Mutations in a minibinder directed at a dual specificity protein phosphatase

The surface covered by the binder ran along an exposed β-strand of the target, a tetrapod dual specificity protein phosphatase, and spread onto the neighboring loops and helices. It offered backbone groups for strand pairing, several aromatic side chains and a scattering of polar ones. The binder was a 66-residue miniprotein. All structures were predicted, and every verdict on binding was calculated from them rather than measured.

Target sequence: MIPRMKICSRQQSSINELEIILDSCSVELHHVDEVWPRVYLGDLLIAKDKEELKRLGITHVLNVAHASWECTDLIVYDKKIHYYGITAEDCPEFDISVYFHPAAEYIHNAISMPEGKILVHCVLGKSRSASMVLAYLMIYHHLSLEDAIRKVIQHRAISPNRGFLKHLQDLDIQLRGQIQICKLV

Starting binder sequence: GIPPKVVKLEISNGRLYAVLEFTEEQREDLKRAHKVLEENGKPYTIEAEDDTAYVTILAEYIELLQ

The predicted pose of the binder on its target:
């Protein structure tokens, strides 16, 4: 019969199916969009716009495209802004998955503080930083990868590269596999 | 230049990481560490709070900074 397996099973959309969902987004792209309560996803231009970050009340920054020249910007950020930088490359061969849990925890801690708001950004705000927001939703809000994508694209067009999508699929399987193991005991 | 101060060692995913501390007075040391890591293609993370930055690298990369 059908399948008591529907909850745990082959709910693994193919990369092609995920890309079709991503391409269905019709919202206007801005330099920054609030994609989840207190979670802002944006590009490098918004990250350098200190007046706008202050107006938005950003308390934490996660830069998924940190580079050596950012050191000056770290010092220029107000002491009230916490900063976390990851030196990730936007290419399918880069193993971004090693940063999923640390980044998700940073996002969670930031928005758990009173008045906490986090900007998660990279250069374009569409691949590296988007992948981290998706991982956060999967880890802390228990969304499937497909559901996390559908939540984010209601607010911002994103396009993680295919390697990152594969890493996110692996995370999705791991998180569901942990649930299955707990059920079987 | 002062050698980087290792303030913590962490094991994550079976790999040993070192956390390096840089105060505001060590700004030039921080810039130099960034440049060395970048020139050698070594990934790292950085966390900054107040006047202090913490750079996390695989412990094996510490030798590059000395």
């Amino acid at each position: 019969m059908i399948p008591r397996m529907k909850i745990c099973s082959r709910q693994q959309s193919s990369i092609n199916e995920l890309e079709i969902i991503l391409d269905s987004c019709s919202v206007e792209l801005h330099h920054v969009d609030e994609v989840w309560p207190r979670v802002y996803l944006g590009d490098l231009l918004i990250a350098k716009d200190k007046e706008e970050l202050k107006r938005l009340g950003i308390t934490h920054v996660l830069n998924v495209a940190h580079a050596s020249w950012e050191c000056t910007d770290l010092i220029v950020y107000d002491k009230k802004i916490h900063y976390y930088g990851i030196t990730a490359e936007d290419c399918p061969e880069f193993d971004i998955s090693v940063y999923f849990h640390p980044a998700a925890e940073y996002i969670h801690n930031a928005i758990s503080m009173p008045e906490g708001k986090i900007l998660v950004h990279c250069v374009l705000g569409k691949s590296r930083s988007a992948s981290m927001v998706l991982a956060y939703l999967m880890i802390y809000h228990h969304l499937s990868l497909e559901d996390a994508i559908r939540k984010v694209i209601q607010h911002r067009a994103i396009s993680p590269n295919r390697g990152f999508l594969k890493h996110l699929q692996d995370l999705d399987i791991q998180l569901r596999g942990q649930i299955q193991i707990c059920k079987l005991v | 230049g002062i050698p980087p101060k290792v303030v913590k060692l962490e094991i994550s995913n079976g790999r040993l990481y070192a956390v390096l501390e840089f105060t505001e007075e060590q700004r030039e040391d921080l810039k130099r560490a960034h440049k060395v890591l970048e020139e050698n293609g070594k990934p790292y993370t950085i966390e900054a709070e107040d006047d202090t930055a913490y750079v996390t690298i695989l412990a094996e990369y510490i030798e590059l900074l000395q």

In the starting model, binder Tyr44, Ile46 and Ala48, in and just before the third strand, formed backbone hydrogen bonds with target Thr87, Gly85 and Tyr83, respectively. The binder's first helix lay against target His66, Ser68 and Cys71. Each candidate was made by mutating the template, meaning the best binder up to that point, and was compared with it.

Candidate 1, E38F/I46D, was strongly disfavored by the calculation. In the template, binder Glu38 on the first helix hydrogen-bonded to target Ser68, while binder Ile46 rested against target His66, Tyr83 and Gly85. The mutant could not be placed reliably on the target. Phenylalanine cannot supply that hydrogen bond, and aspartate would put a charge in a packed site, so either mutation could have been responsible.

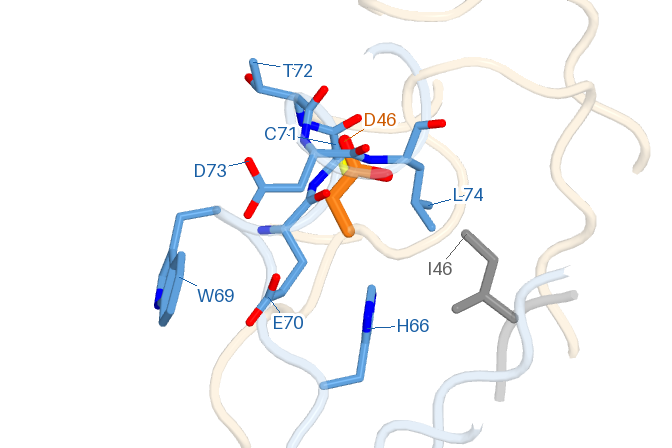
I46D laid onto the template's pose, with the old side chain in gray, the new one in orange and target residues, including His66, Cys71 and Leu74, in blue. Here and below, any dashes link polar atoms that lie close in one sampled model; the text goes by what most predictions agree on, which may be fewer bonds.

Candidate 2 carried E38K alone and was predicted to bind more weakly. No dependable bound arrangement emerged. The binder's glutamate could accept a hydrogen bond from target Ser68, whereas a lysine side chain can only donate, which suggested that an acceptor was useful here.

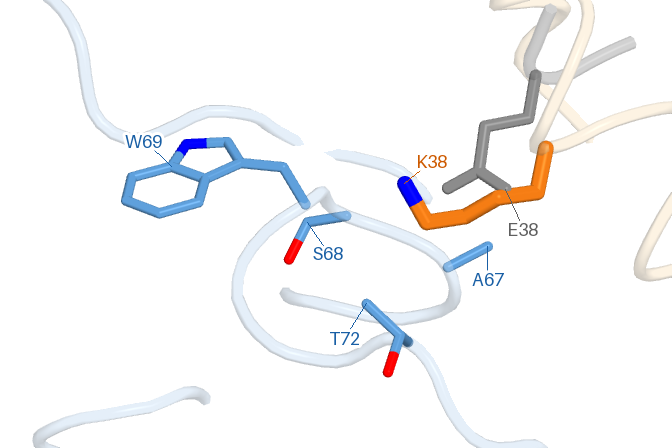
E38K beside target Ala67, Ser68, Trp69 and Thr72.

For candidate 3, K31L/E49G, predicted binding was much weaker. Binder Lys31, in the first helix, had touched target Cys71, and binder Glu49, in the third strand, had lain against target His82. Glycine would remove the latter contact and might loosen the strand, but the mutant's placement was uncertain and the two effects could not be separated.

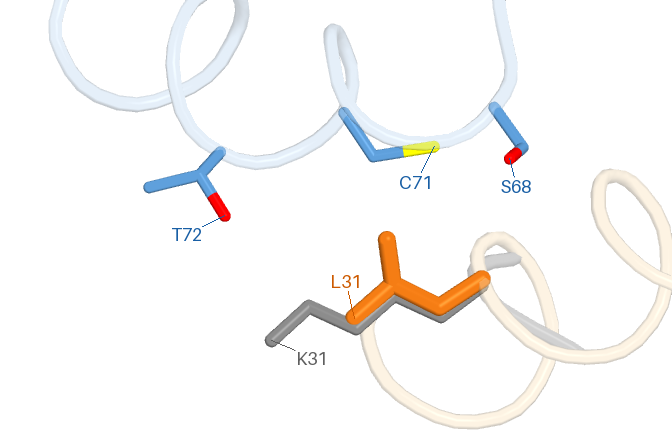
K31L superimposed on the template's pose, near target Ser68, Cys71 and Thr72.

The calculation disfavored candidate 4, R27Y. Binder Arg27, in the first helix, had made no consistent contact with the target, and the tyrosine variant gave no trustworthy complex. The contacts therefore did not explain this result.

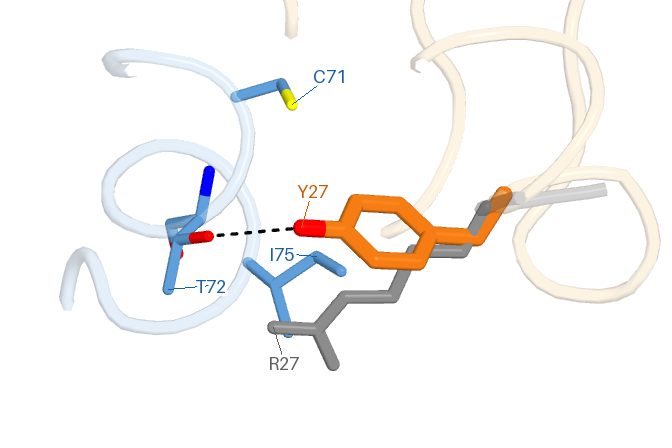
R27Y with target Cys71, Thr72 and Ile75.

Candidate 5, I46T, was predicted to bind far more weakly. Binder Ile46 had sat at the center of the paired strand, its side chain against target His66, Tyr83 and Gly85, and the mutant found no well-defined position. Threonine retains β-branching and suits strands, but it is smaller and polar. This single mutation thus pointed to a need for nonpolar bulk at the site.

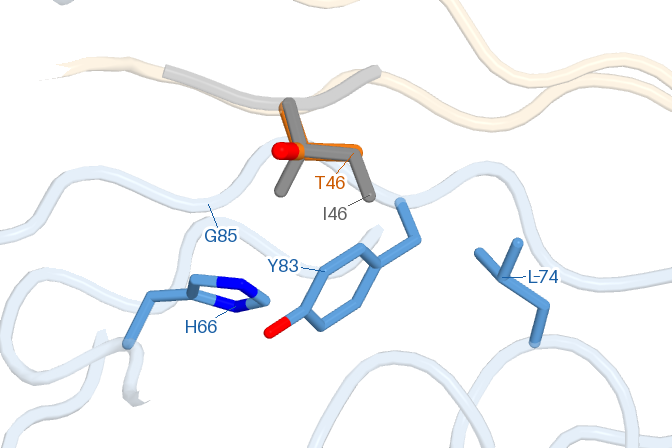
I46T among target His66, Leu74, Tyr83 and Gly85.

Candidate 6, H34Q/E49H, was predicted to bind far more tightly and became the template. On the binder's first helix, His34 had hydrogen-bonded to target His66 and packed against His66, Ser68 and Cys71. Gln34 kept the hydrogen bond and the Ser68 contact. Nearby, binder Glu38 gained packing against target Ser68 and a hydrogen bond to its backbone. Binder His49 lay against target His82, as the glutamate had. A flexible amide may have let the helix settle better, and an imidazole may have suited the target histidine, but neither mutation was tested alone.

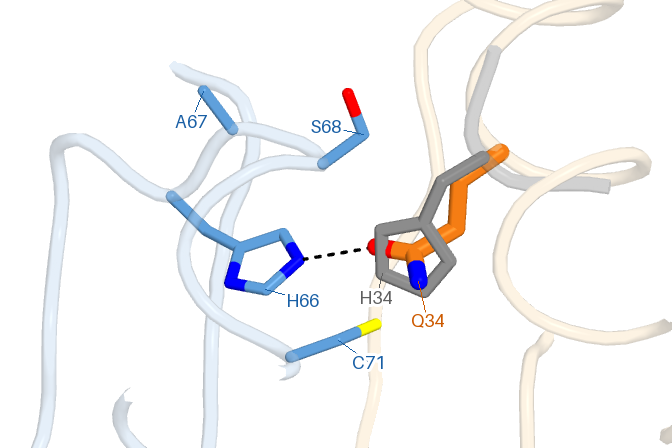
H34Q facing target His66, Ala67, Ser68 and Cys71.

Y44I/I46L, in candidate 7, was heavily disfavored by the calculation. Binder Tyr44, in the loop entering the third strand, had contacted target His66 and Thr87, and binder Ile46 had contacted target His66 and Gly85. No reliable complex was obtained. Both replacements were hydrophobic, so shape probably mattered, through loss of the aromatic ring, altered branching at position 46, or both.

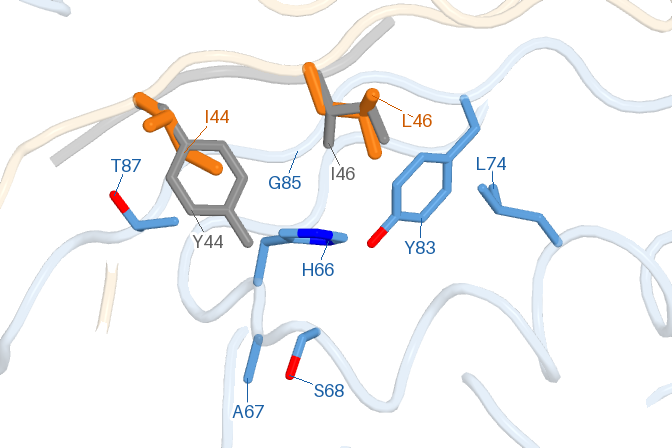
Y44I/I46L laid onto the template's pose, with target His66, Tyr83, Gly85 and Thr87.

Much weaker binding was predicted for candidate 8, T45Y/H49N. Along the binder's third strand, Thr45 had fitted against target Tyr84, Ile86 and Tyr99, and His49 against target His82. The mutant's binding mode was unresolved. Tyrosine may have been too large for the threonine's space, although losing the ring at position 49 could also have contributed.

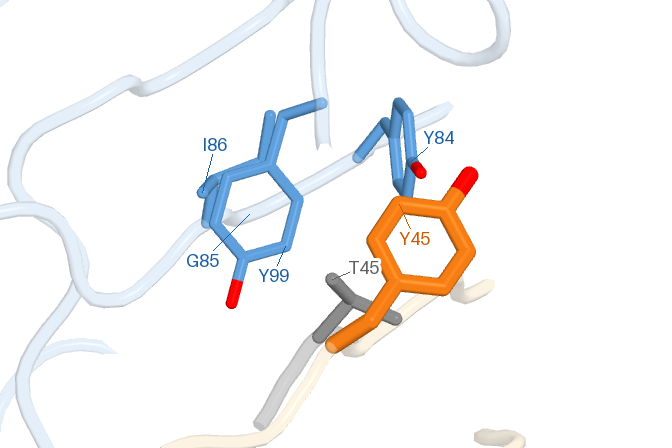
T45Y superimposed on the template's pose, amid target Tyr84, Gly85, Ile86 and Tyr99.

Candidate 9 combined R27Y/E47K and was strongly disfavored by the calculation. Binder Arg27 still had no regular partner, whereas binder Glu47, in the third strand, had packed against and hydrogen-bonded to target His82. Lysine might have suited that histidine poorly. However, there was no credible bound model to inspect, and R27Y had already been disfavored by itself on the earlier template.

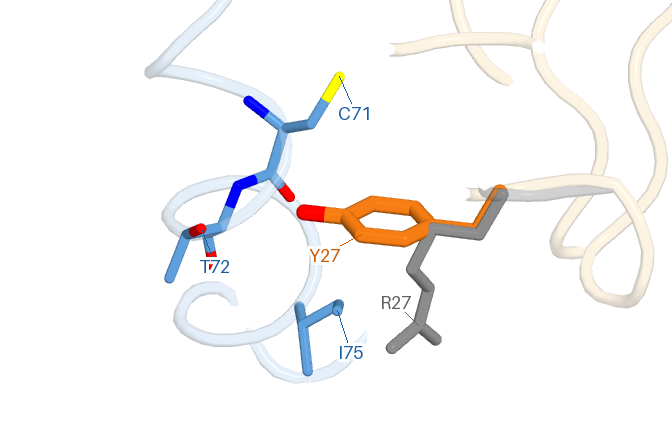
R27Y laid onto the template's pose, next to target Cys71, Thr72 and Ile75.

With E38W/D50Q, candidate 10 was predicted to bind much more weakly. Binder Glu38 had hydrogen-bonded to both the side chain and the backbone of target Ser68, while binder Asp50, in a loop, only grazed target Lys79. The mutant could not be positioned with any certainty. Replacing the carboxylate with a bulky indole seemed the likelier cause, though the pairing left this unproven.

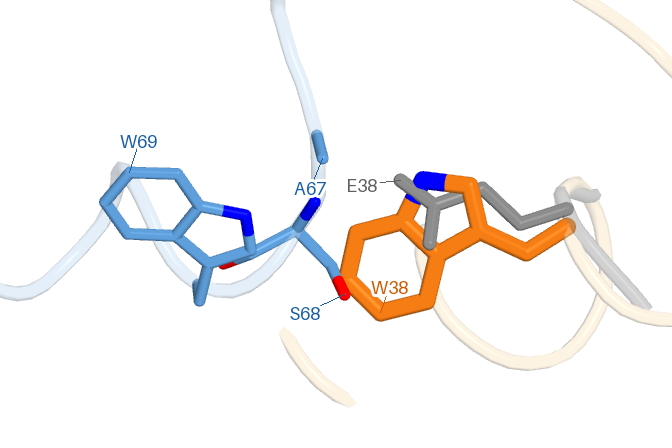
E38W overlaid on the template's pose, with target Ala67, Ser68 and Trp69.

The calculation favored candidate 11, E47Q/D51G, and both mutations were carried forward. Binder Gln47 lay against target Tyr84, where the glutamate had engaged target His82. In the following loop, binder Gly51 gave up the aspartate's salt bridge to target Lys79 and scarcely reached that residue, but binder His49 gained a hydrogen bond to the Lys79 backbone. The neutral amide may have suited the aromatic surface, or glycine may have let the end of the strand adjust. The salt bridge was dispensable in this combination.

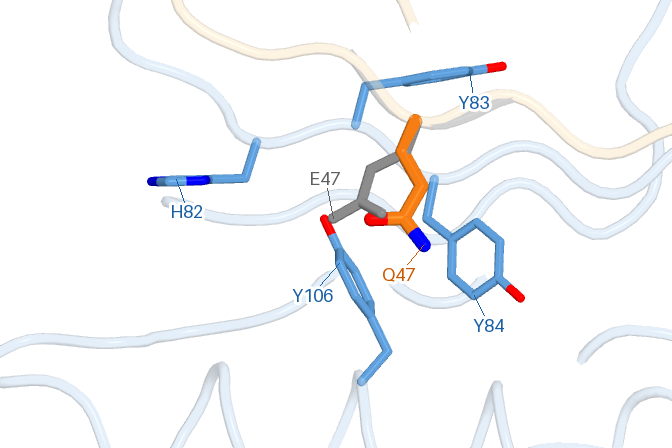
E47Q alongside target His82, Tyr83, Tyr84 and Tyr106.

Candidate 12, E38I/T45Y, was expected to bind far more weakly. Binder Glu38 had been touching target Ala67 as well as hydrogen-bonding to Ser68, and binder Thr45 had remained against target Tyr84, Ile86 and Tyr99. No convincing complex resulted. Lost hydrogen bonding at position 38 and crowding at position 45 were both plausible, in keeping with earlier candidates.

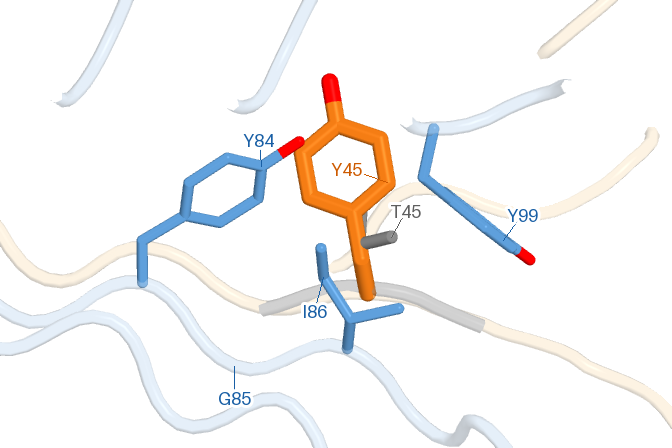
T45Y laid onto the template's pose, beside target Tyr84, Gly85, Ile86 and Tyr99.

In candidate 13, T45S/D50P was sharply disfavored by the calculation. Binder Ser45 retained contact with target Ile86 but lost Tyr84 and Tyr99. Binder Pro50 lacked the aspartate's glancing contact with target Lys79, and the adjacent His49 lost its hold on both the target's Lys79 backbone and His82. New contacts from binder Asn13 to target Val98 and from binder Pro43 to target Phe94 did not compensate. The threonine methyl group may have filled space between the tyrosines, and proline may have distorted the end of the strand.

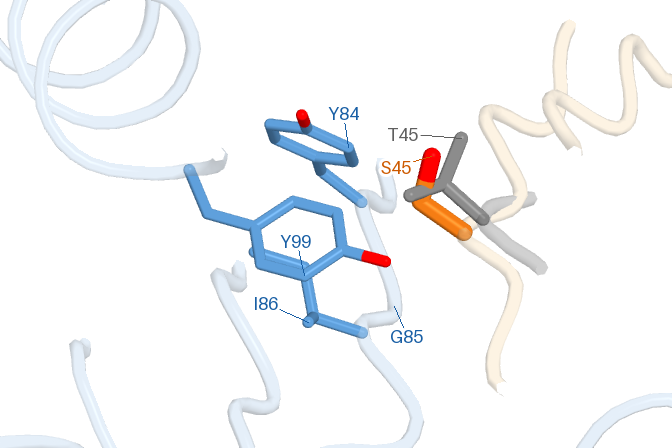
T45S with target Tyr84, Gly85, Ile86 and Tyr99.

Candidate 14, Q34V/Q47I, left predicted binding essentially unchanged, and the template was retained. Binder Val34 touched target Ser68 and Cys71 without the glutamine's hydrogen bond to His66, and binder Ile47 kept the contact with target Tyr84. Binder Tyr44 gained a hydrogen bond to target His66, and binder Lys31 reached target Thr72. Meanwhile, binder Glu38 lost target Ala67, and binder His49 lost its bond to the target Lys79 backbone. These exchanges may have roughly balanced.

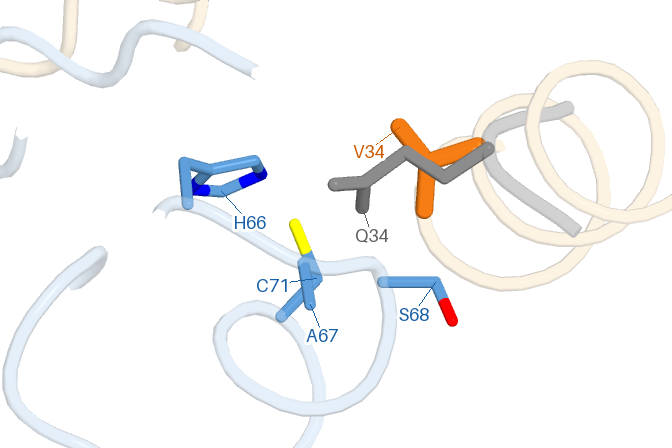
Q34V near target His66, Ala67, Ser68 and Cys71.

Tighter binding was predicted for candidate 15, P43H, which became the template. Binder Pro43, in the loop before the third strand, had only brushed target Thr87 and Tyr99. His43 packed against target Thr87 and Phe94 and hydrogen-bonded to target Glu89. The gain belonged to this one mutation, probably because histidine offered both a flat ring and a hydrogen-bond donor to a patch that was partly aromatic and partly acidic.

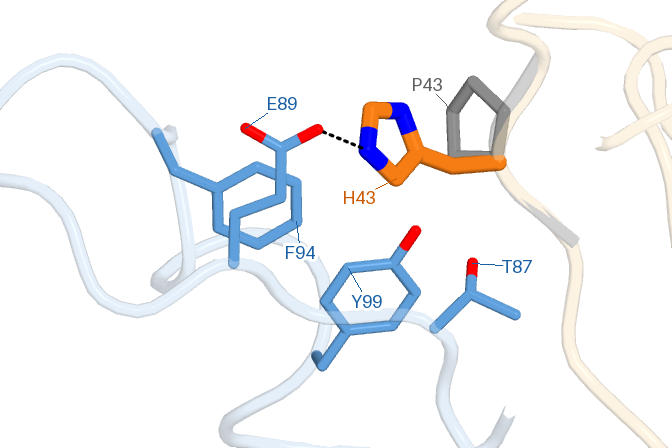
P43H with target Thr87, Glu89, Phe94 and Tyr99.

The calculation was indifferent to candidate 16, N13R, which was not carried forward. Binder Asn13, in a loop, had no persistent target contact, whereas arginine reached target Val98. Laying a flexible, charged side chain against a small nonpolar one apparently added little.

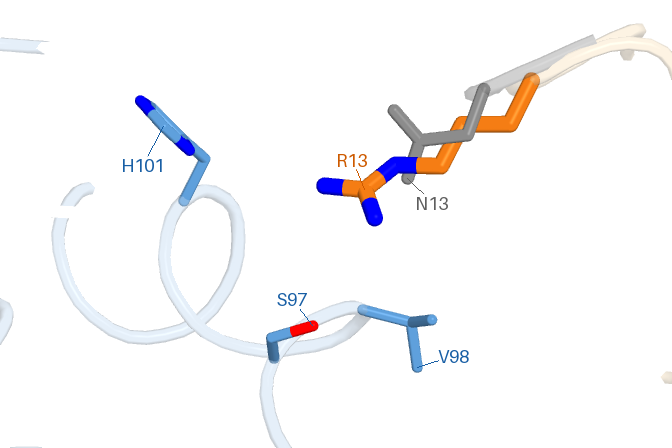
N13R beside target Ser97, Val98 and His101.

Candidate 17, T23R/Y44M, was predicted to bind more weakly. Binder loop position 23 made no lasting target contact with either side chain. Binder Met44 preserved the backbone hydrogen bonding with target Thr87 but lost the tyrosine's packing against target His66 and Thr87 and its hydrogen bond to His66. The bond from binder His43 to target Glu89 also disappeared. These losses implicated the missing phenol ring, although an effect of T23R could not be excluded.

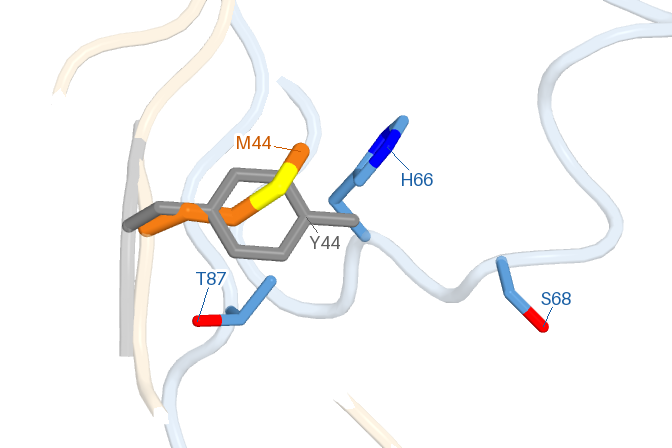
Y44M next to target His66, Ser68 and Thr87.

K35D/A48L, in candidate 18, was strongly disfavored by the calculation. Binder Lys35, in the first helix, had made only marginal contact with target Ser68. Binder Ala48 had sat against target Val76 while pairing its backbone with target Tyr83. The mutant had no reliably modelled position. Leucine might have forced the strands apart, or aspartate might have repelled the binder's own Glu38 one helical turn away.

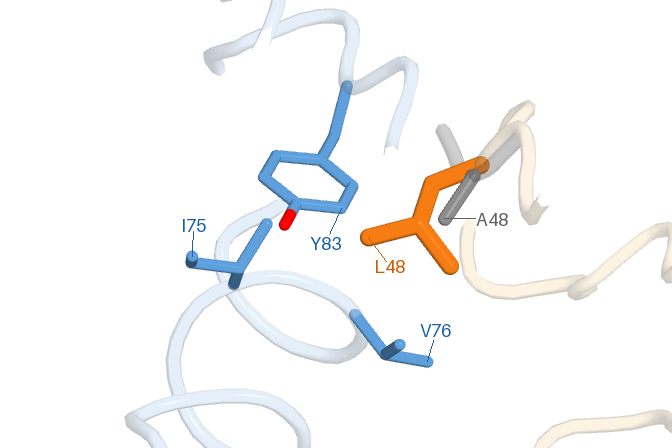
A48L superimposed on the template's pose, with target Ile75, Val76 and Tyr83.

The best design overall was candidate 15, which carried H34Q/P43H/E47Q/E49H/D51G relative to the start. It was predicted to bind far more tightly than the starting binder, and its interface was modelled with confidence. That model also showed salt bridges from binder Glu24 to target Lys79 and from binder Lys31 to target Asp73, with binder Arg27 against target Tyr77 and binder His49 hydrogen-bonded to target His82.

Final binder sequence: GIPPKVVKLEISNGRLYAVLEFTEEQREDLKRAQKVLEENGKHYTIQAHDGTAYVTILAEYIELLQ

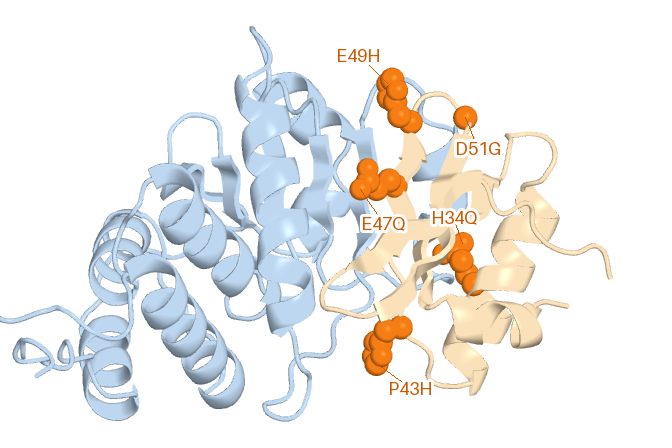
The whole final complex, with the target in pale blue, the binder in pale orange and side chains that differ from the start as orange spheres.

Taken together, the predictions favored a binder that paired its backbone with target Tyr83, Gly85 and Thr87 and carried closely fitting side chains along that stretch. The clearest evidence, from single mutations, supported nonpolar isoleucine at binder position 46, glutamate at 38 to accept hydrogen bonds from target Ser68, and histidine at 43 to meet target Glu89 and Phe94. Combined mutations suggested, less directly, tyrosine at binder position 44, compact threonine at 45, small alanine at 48 and histidine at 49. Glutamine served at 34 and 47, where a nonpolar pair did about equally well.

The calculation argued against polar or charged residues at binder position 46, positive or hydrophobic ones at 38, and tyrosine at 27. It also disfavored candidates that removed the ring at 44, changed the size of residue 45, enlarged residue 48 or put proline at 50, although each of those mutations came with a second one.